# A minibinder against a Lentzea guizhouensis anti-sigma factor antagonist

The starting design is an 81-residue minibinder that lays its first two helices and their connecting loop against a largely helical patch on an anti-sigma factor antagonist from Lentzea guizhouensis. All structures and effects on binding described here are computed, not measured.

Target sequence: MSMHNSTGSVFAPTLFQDEIAIVTVKGEIDTVADEILLAEAVDVLTRPPAGLVIDLQAVTFFGSSGINFLVAVRHQAQSRGVPFAVVAAQNAVVRPLQLTCVDRIIAPYPSLSDALAAVRATGSPPAQRKQLTRPAASATPSE

Starting binder sequence: DYEELLYLFRLFFANFKSVIRQLKKNGDKDSEKIVTKGFKEFFKEFLEDLGDDGPDFLPDDFAGMDPEDLEEYFDRFFRRL

A model of the two together, with the target as the first chain:
């Protein structure tokens, strides 16, 4: 594990599955953590990946900083044409998203597999990225 | 009761302002519209919960109000309370 969490921010190294970046966040998202997490997400997006999933299943506190983080990451992903999804099932994340109406623009998926499927479906039609060779999308949802 | 409803709506309005401020900073007008629509739907439900007094608070051009109009209106609304 290389050093990249010197301020007490809680996240795991970014993993890739089928060119989809998975950024896992653990613990609390406060003001310092949201800046560090956003910088990590932006760095990942410059590659770019075929999609970005923010996995919040291990987050224990999610307030206004977490909301701001998600809105900012979504904006950065959209500006680069990268499909974006969030994983959360616990009230600590789902309830704040509902109480801010942010769930209407960022609806969390209950599992990582659901989020990955959603990102794959969104990314299928835009064709391959330049200089990218990625596996053909295996599914296009009929709906 | 009435006081609890006003408290809950005041919190909801504060959250709405915060999210809209962030979306404007991002230049994300489409998301502003979606979140603003959600807020307007919530306010209409809030008015129904107020009963007979509720319709008196609905602005004539509510459906067309942008977030700035809504912020100005609800800042005045809470001053009257």
């Amino acid at each position: 594990m290389s050093m990249h969490n010197s301020t007490g921010s809680v996240f795991a190294p970014t993993l890739f599955q089928d060119e989809i970046a998975i950024v896992t966040v653990k613990g609390e998202i406060d003001t310092v953590a949201d800046e560090i997490l956003l910088a990590e997400a932006v760095d990942v997006l410059t590659r770019p990946p075929a999609g970005l999933v923010i996995d919040l299943q291990a987050v224990t506190f999610f307030g206004s900083s977490g909301i701001n983080f998600l809105v900012a990451v979504r904006h950065q992903a959209q500006s680069r044409g990268v499909p974006f999804a969030v994983v959360a099932a616990q009230n600590a994340v789902v309830r704040p998203l509902q109480l801010t109406c942010v769930d209407r623009i960022i609806a969390p998926y209950p599992s990582l597999s659901d989020a990955l499927a959603a990102v794959r479906a969104t990314g299928s039609p835009p064709a391959q990225r330049k200089q990218l060779t990625r596996p053909a999308a295996s599914a296009t949802p009929s709906e | 009761d009435y006081e609890e409803l006003l408290y809950l709506f005041r919190l909801f309005f504060a959250n709405f302002k915060s999210v809209i401020r962030q979306l404007k900073k991002n230049g994300d007008k489409d998301s502003e519209k979606i979140v603003t629509k959600g807020f307007k739907e919530f306010f209409k439900e809030f008015l129904e919960d107020l009963g007979d007094d509720g319709p008196d608070f609905l602005p004539d051009d509510f459906a067309g109000m942008d977030p700035e109009d809504l912020e100005e209106y609800f800042d005045r609304f809470f001053r009257r309370l």

On the binder's first helix, F12 rests against target L99 and C101, N15 against T100, V19 against V102, Q22 against V71, L23 against I105 and N26 against H75. On its second helix, S31, I34 and V35 gather around target I105. Binder D28 and S31 make a salt bridge and a hydrogen bond, respectively, with target R74, while binder E41 pairs with target R104.

Mutations always refer to the binder. Each design is built from and compared with the running best, initially the starting design.

## L23N+G38E

L23N+G38E is predicted to be severely damaging. Binder L23 originally covers target I105, while G38, on the second helix, grazes target C101 and R104. The variant cannot be placed reliably, so its contacts are unknown. Asparagine may suit the hydrophobic patch poorly, and glutamate may need room that glycine leaves free.

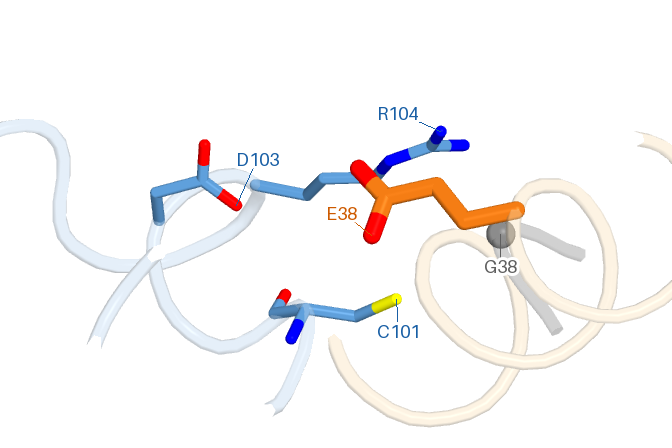
G38E near target C101, D103 and R104, overlaid on the earlier pose, with the old side chain gray, the new one orange and target residues blue. These views use one predicted model apiece and draw its polar contacts as dashes; the text follows the consensus of the predictions, so the two can differ.

## Q22F+D28Y+E41F

With Q22F+D28Y+E41F, the modelled interface deteriorates. Aromatic rings replace the glutamine beside target V71 and the acids paired with target R74 and R104. No dependable binding arrangement emerges, but neither new ring at those arginines can form a salt bridge, which is a plausible cost.

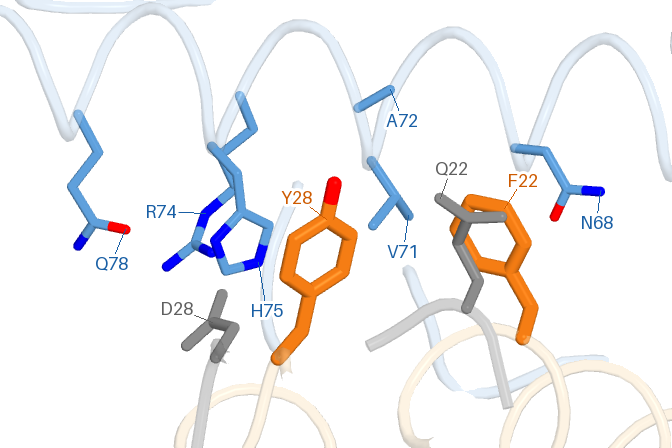
Q22F and D28Y with target N68, V71, A72, R74, H75 and Q78.

## F12Y+L23F+N26A

The calculation disfavors F12Y+L23F+N26A. Along the first helix, these mutations add a hydroxyl near target L99 and C101, add bulk at I105 and shorten the side chain facing H75. The binder's position becomes uncertain, leaving the cause unresolved.

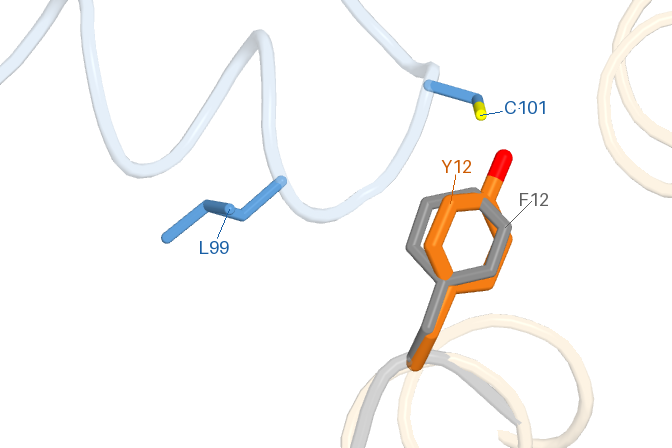
F12Y, superimposed on the earlier pose, beside target L99 and C101.

## L23H+G38T

L23H+G38T is predicted to weaken binding sharply. A polar ring replaces the leucine at target I105, and a branched side chain replaces the glycine near target C101 and R104. Again there is no trustworthy pose, and since the same positions change together as before, their effects remain entangled.

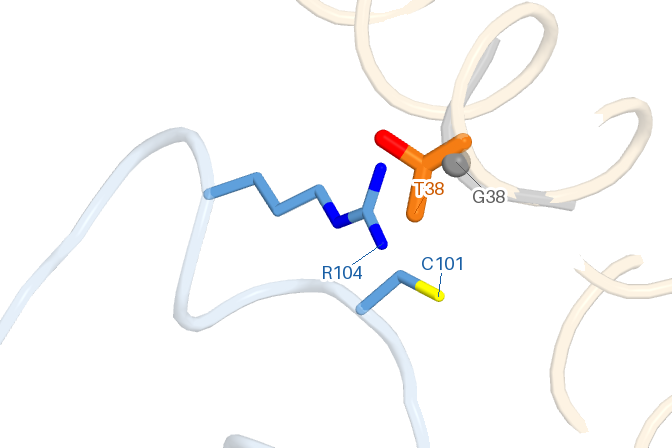
G38T, laid onto the earlier pose, near target C101 and R104.

## F39H+E41L

F39H+E41L is predicted to be damaging. Binder F39 only brushes target C101, whereas E41 forms a salt bridge with target R104. Leucine cannot keep that pairing, and histidine might disturb the binder's own core, but the placement is too uncertain to test either idea.

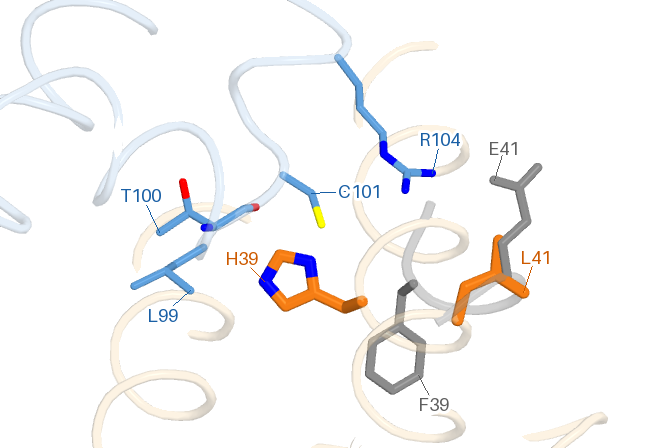
F39H and E41L with target L99, T100, C101 and R104.

## F12M+D28N+E41V

The modelled interface deteriorates with F12M+D28N+E41V. Methionine replaces the ring against target L99 and C101, and the partners of target R74 and R104 both become neutral. Lost charge pairing is a possible explanation, although no reliable complex is available to inspect.

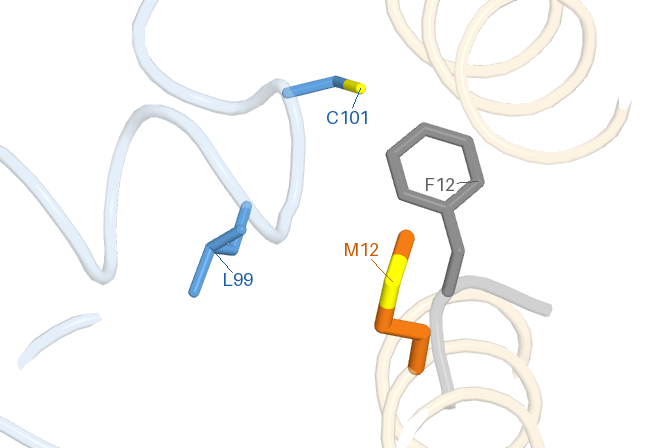
F12M beside target L99 and C101.

## N15M+F42R

N15M+F42R is predicted to strengthen binding and becomes the running best. Where binder N15 touched target T100, the longer, nonpolar methionine also reaches P96. Binder F42 had no steady target contact, but R42 lies against target C101 and hydrogen-bonds to the backbone of Q98, despite the nearby positive charge of R104. Binder S18 also gains a hydrogen bond to target N68. Both mutations extend the interface, so either could account for the gain.

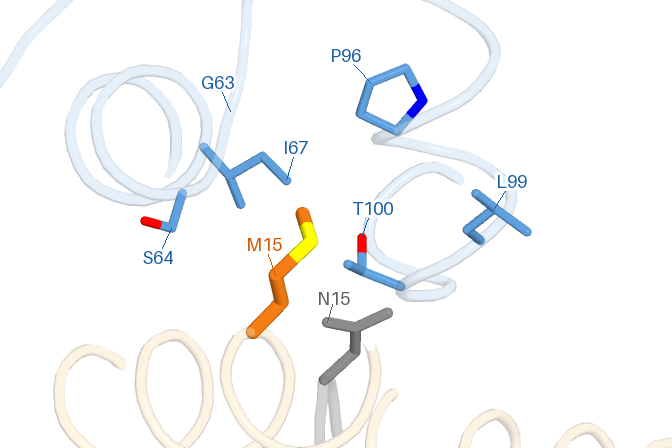
N15M with target G63, S64, I67, P96, L99 and T100.

## L23I+G38Q

L23I+G38Q is strongly disfavored by the calculation. Binder L23, now resting on target V71, gives way to an isoleucine that only skims V71 and I105. Binder Q38 presses against target C101 and R104 and hydrogen-bonds to the latter, while binder E41 loses its salt bridge to that arginine. Binder V19 and V35 gain contact with target I67 and I105, respectively. New contacts evidently need not mean a better fit, and filling the space beside glycine may unsettle its neighbors.

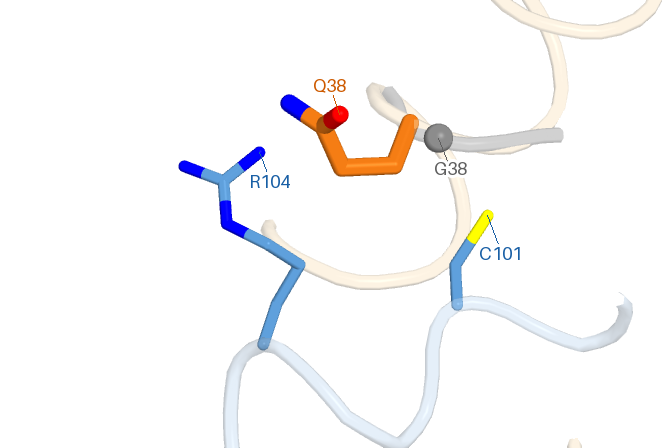
G38Q beside target C101 and R104.

## F12T+V19A+Q22L

The modelled interface improves with F12T+V19A+Q22L, which becomes the running best. Binder T12 keeps the phenylalanine's contact with target L99 but gives up T100. A19 makes only glancing contacts where valine rested on target V102. L22 spreads across target N68, V71 and A72, whereas glutamine met only V71.

Binder M15 now also reaches target S64 and I67, and binder V35 reaches C101. The smaller side chains may let the helix settle while leucine covers more surface, though no mutation is tested alone.

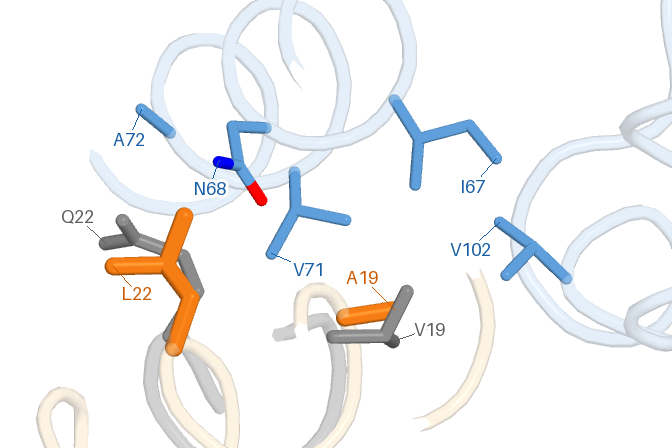
Q22L and V19A with target I67, N68, V71, A72 and V102.

## M15L+L23D

M15L+L23D is predicted to be highly damaging, and the binder can no longer be positioned with confidence. In the running best, M15 spans target G63, S64, I67, P96 and T100, and L23 covers target V71 and I105. Leucine may lack methionine's reach, while burying aspartate against hydrophobic side chains would be costly.

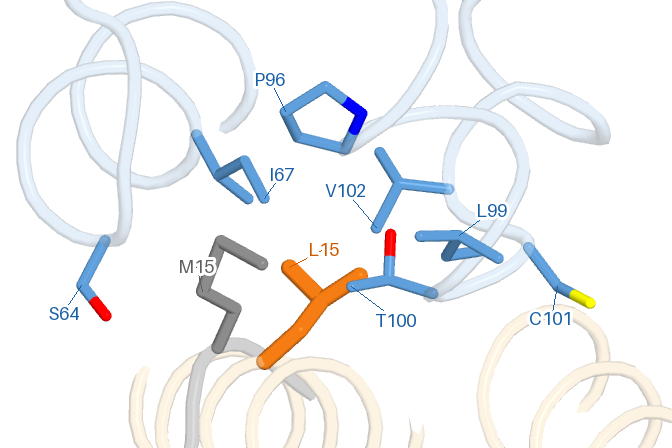
M15L, overlaid on the earlier pose, with target S64, I67, P96, L99, T100, C101 and V102.

## F16E+I34L+R42K

F16E+I34L+R42K is predicted to weaken binding. Binder E16 sits more fully against target T100 than phenylalanine did, but brings a charge there. L34 keeps isoleucine's contact with target R104 and loses I105. K42 still touches target C101 but lacks the hydrogen bond to the Q98 backbone, suggesting that positive charge alone does not replace arginine's geometry.

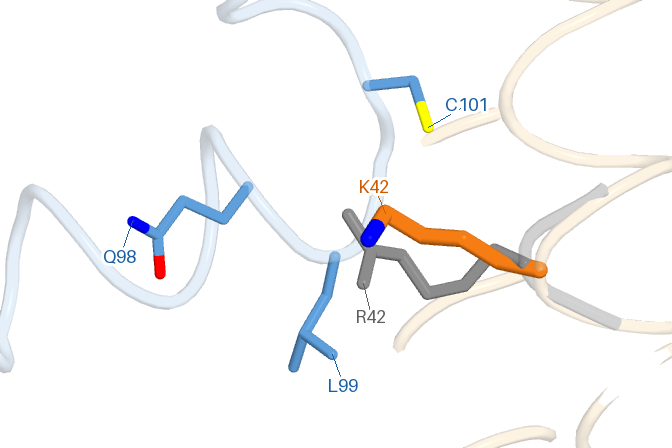
R42K with target Q98, L99 and C101.

## L23I+K37D

L23I+K37D is predicted to be advantageous and is carried forward as the running best. Binder I23 touches target V71 and I105 just as leucine did, and neither residue at binder position 37 contacts the target steadily. The contacts therefore do not explain the gain. Isoleucine's acceptability here casts suspicion on G38Q in the earlier pairing, although the background has since changed.

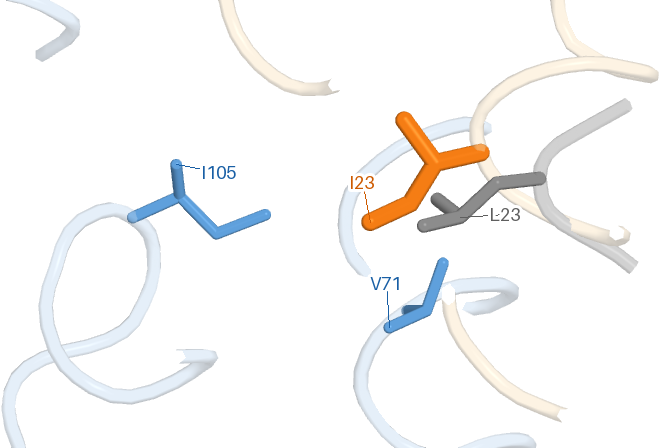
L23I beside target V71 and I105.

## F16Q+D28G

The calculation disfavors F16Q+D28G. Binder Q16 preserves phenylalanine's contact with target T100, but glycine in the loop abolishes the salt bridge to target R74. Binder M15 loses target P96, and I23 loses I105. A new hydrogen bond from binder R42 to the target L99 backbone apparently does not compensate.

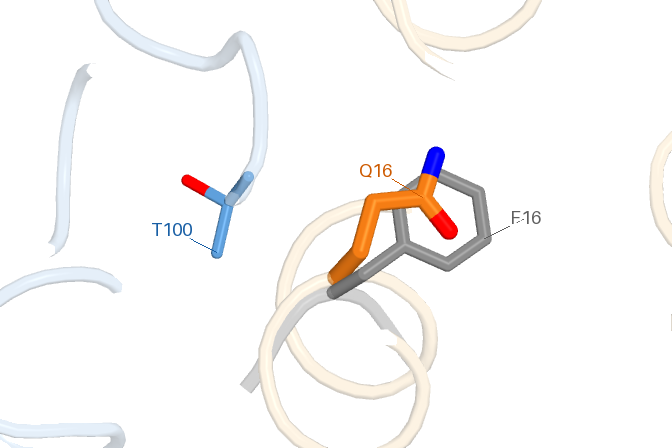
F16Q beside target T100.

## S31L+R42T

With S31L+R42T, the modelled interface deteriorates markedly. Binder L31 keeps target I105 and adds V71, but gives up serine's hydrogen bond to R74. T42 loses all of arginine's steady contacts, with target Q98, L99 and C101. Binder M15, I23 and V35 also let go of target I67, I105 and C101, respectively, suggesting that the disruption spreads across both helices.

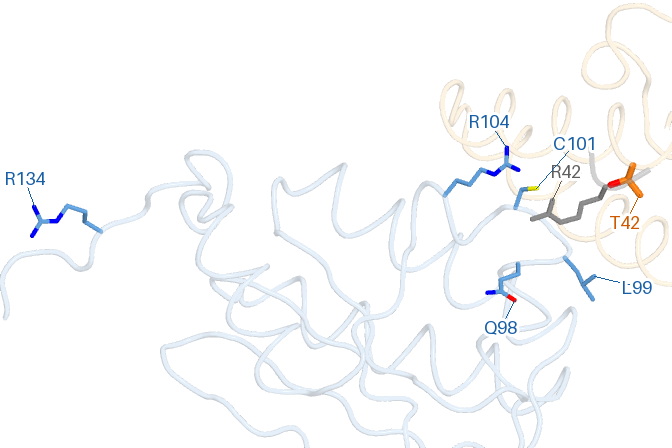
R42T with target Q98, L99, C101, R104 and R134.

## L22F+R42E

L22F+R42E is predicted to be damaging. Despite its size, binder F22 touches only target N68, giving up leucine's contacts with V71 and A72. E42 retains target C101 but loses L99 and the hydrogen bond to the Q98 backbone. Removing the like charge near target R104 does not appear to offset these losses.

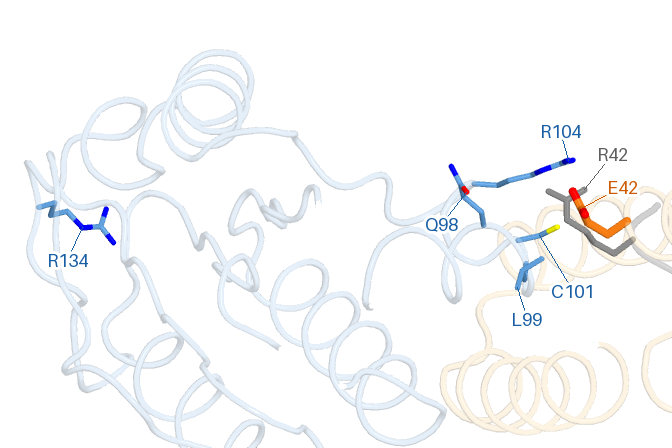
R42E with target Q98, L99, C101, R104 and R134.

## N26Q+G64R

N26Q+G64R is predicted to be tolerated, with essentially no change, so the running best stays. Binder Q26 keeps asparagine's contact with target H75 and adds a hydrogen bond to the V71 backbone. Binder position 64, in a loop, has no steady target contact before or after. The extra bond brings no evident net benefit.

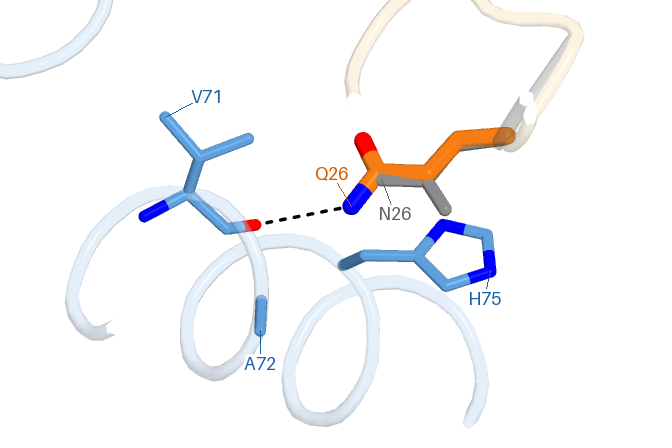
N26Q with target V71, A72 and H75.

## T12R+M15S+F16I

T12R+M15S+F16I is predicted to weaken binding greatly. Binder R12 loses threonine's contact with target L99, and S15 keeps only target S64 from methionine's broad footprint. I16 still meets target T100, but binder V35 loses V102. Shrinking position 15 probably leaves much of the patch uncovered, though the other mutations may contribute.

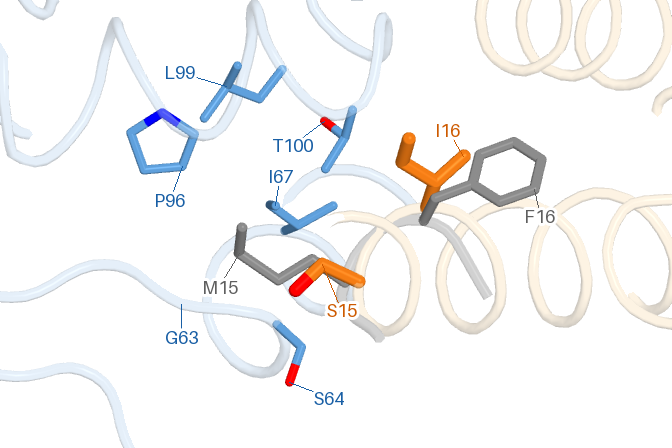
M15S and F16I with target G63, S64, I67, P96, L99 and T100.

## The final design

The overall best is the design that added L23I+K37D. It carries F12T+N15M+V19A+Q22L+L23I+K37D+F42R, has a confidently modelled interface and is predicted to bind far better than the start.

Final binder sequence: DYEELLYLFRLTFAMFKSAIRLIKKNGDKDSEKIVTDGFKERFKEFLEDLGDDGPDFLPDDFAGMDPEDLEEYFDRFFRRL

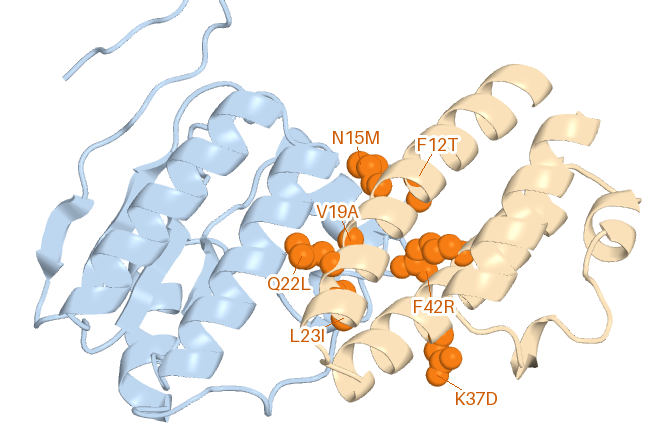
The whole final complex, with the target pale blue, the binder pale orange and side chains that differ from the start as orange spheres.

## What this target wants from a binder

Because mutations come in groups, these preferences are inferences. On the binder's first helix, the predictions favor a long, flexible, nonpolar residue at 15, with methionine spanning target I67, P96 and T100. They favor leucine at 22 and isoleucine or leucine at 23, covering target V71 and I105. Small residues at binder positions 12 and 19 are compatible with this fit, and S18 supplies a hydrogen bond to target N68.

In the loop and second helix, the predictions favor keeping binder D28 and S31 as partners for target R74, and I34 and V35 against target I105. Arginine is preferred at binder position 42, where it reaches the target Q98 backbone.

The calculations argue against polar or charged residues at binder position 23, aromatic rings at 22 and 23, shorter side chains at 15 and 42, and replacing G38. Overall, they favor well-fitted aliphatic side chains on the hydrophobic patch, with specific polar partners around it.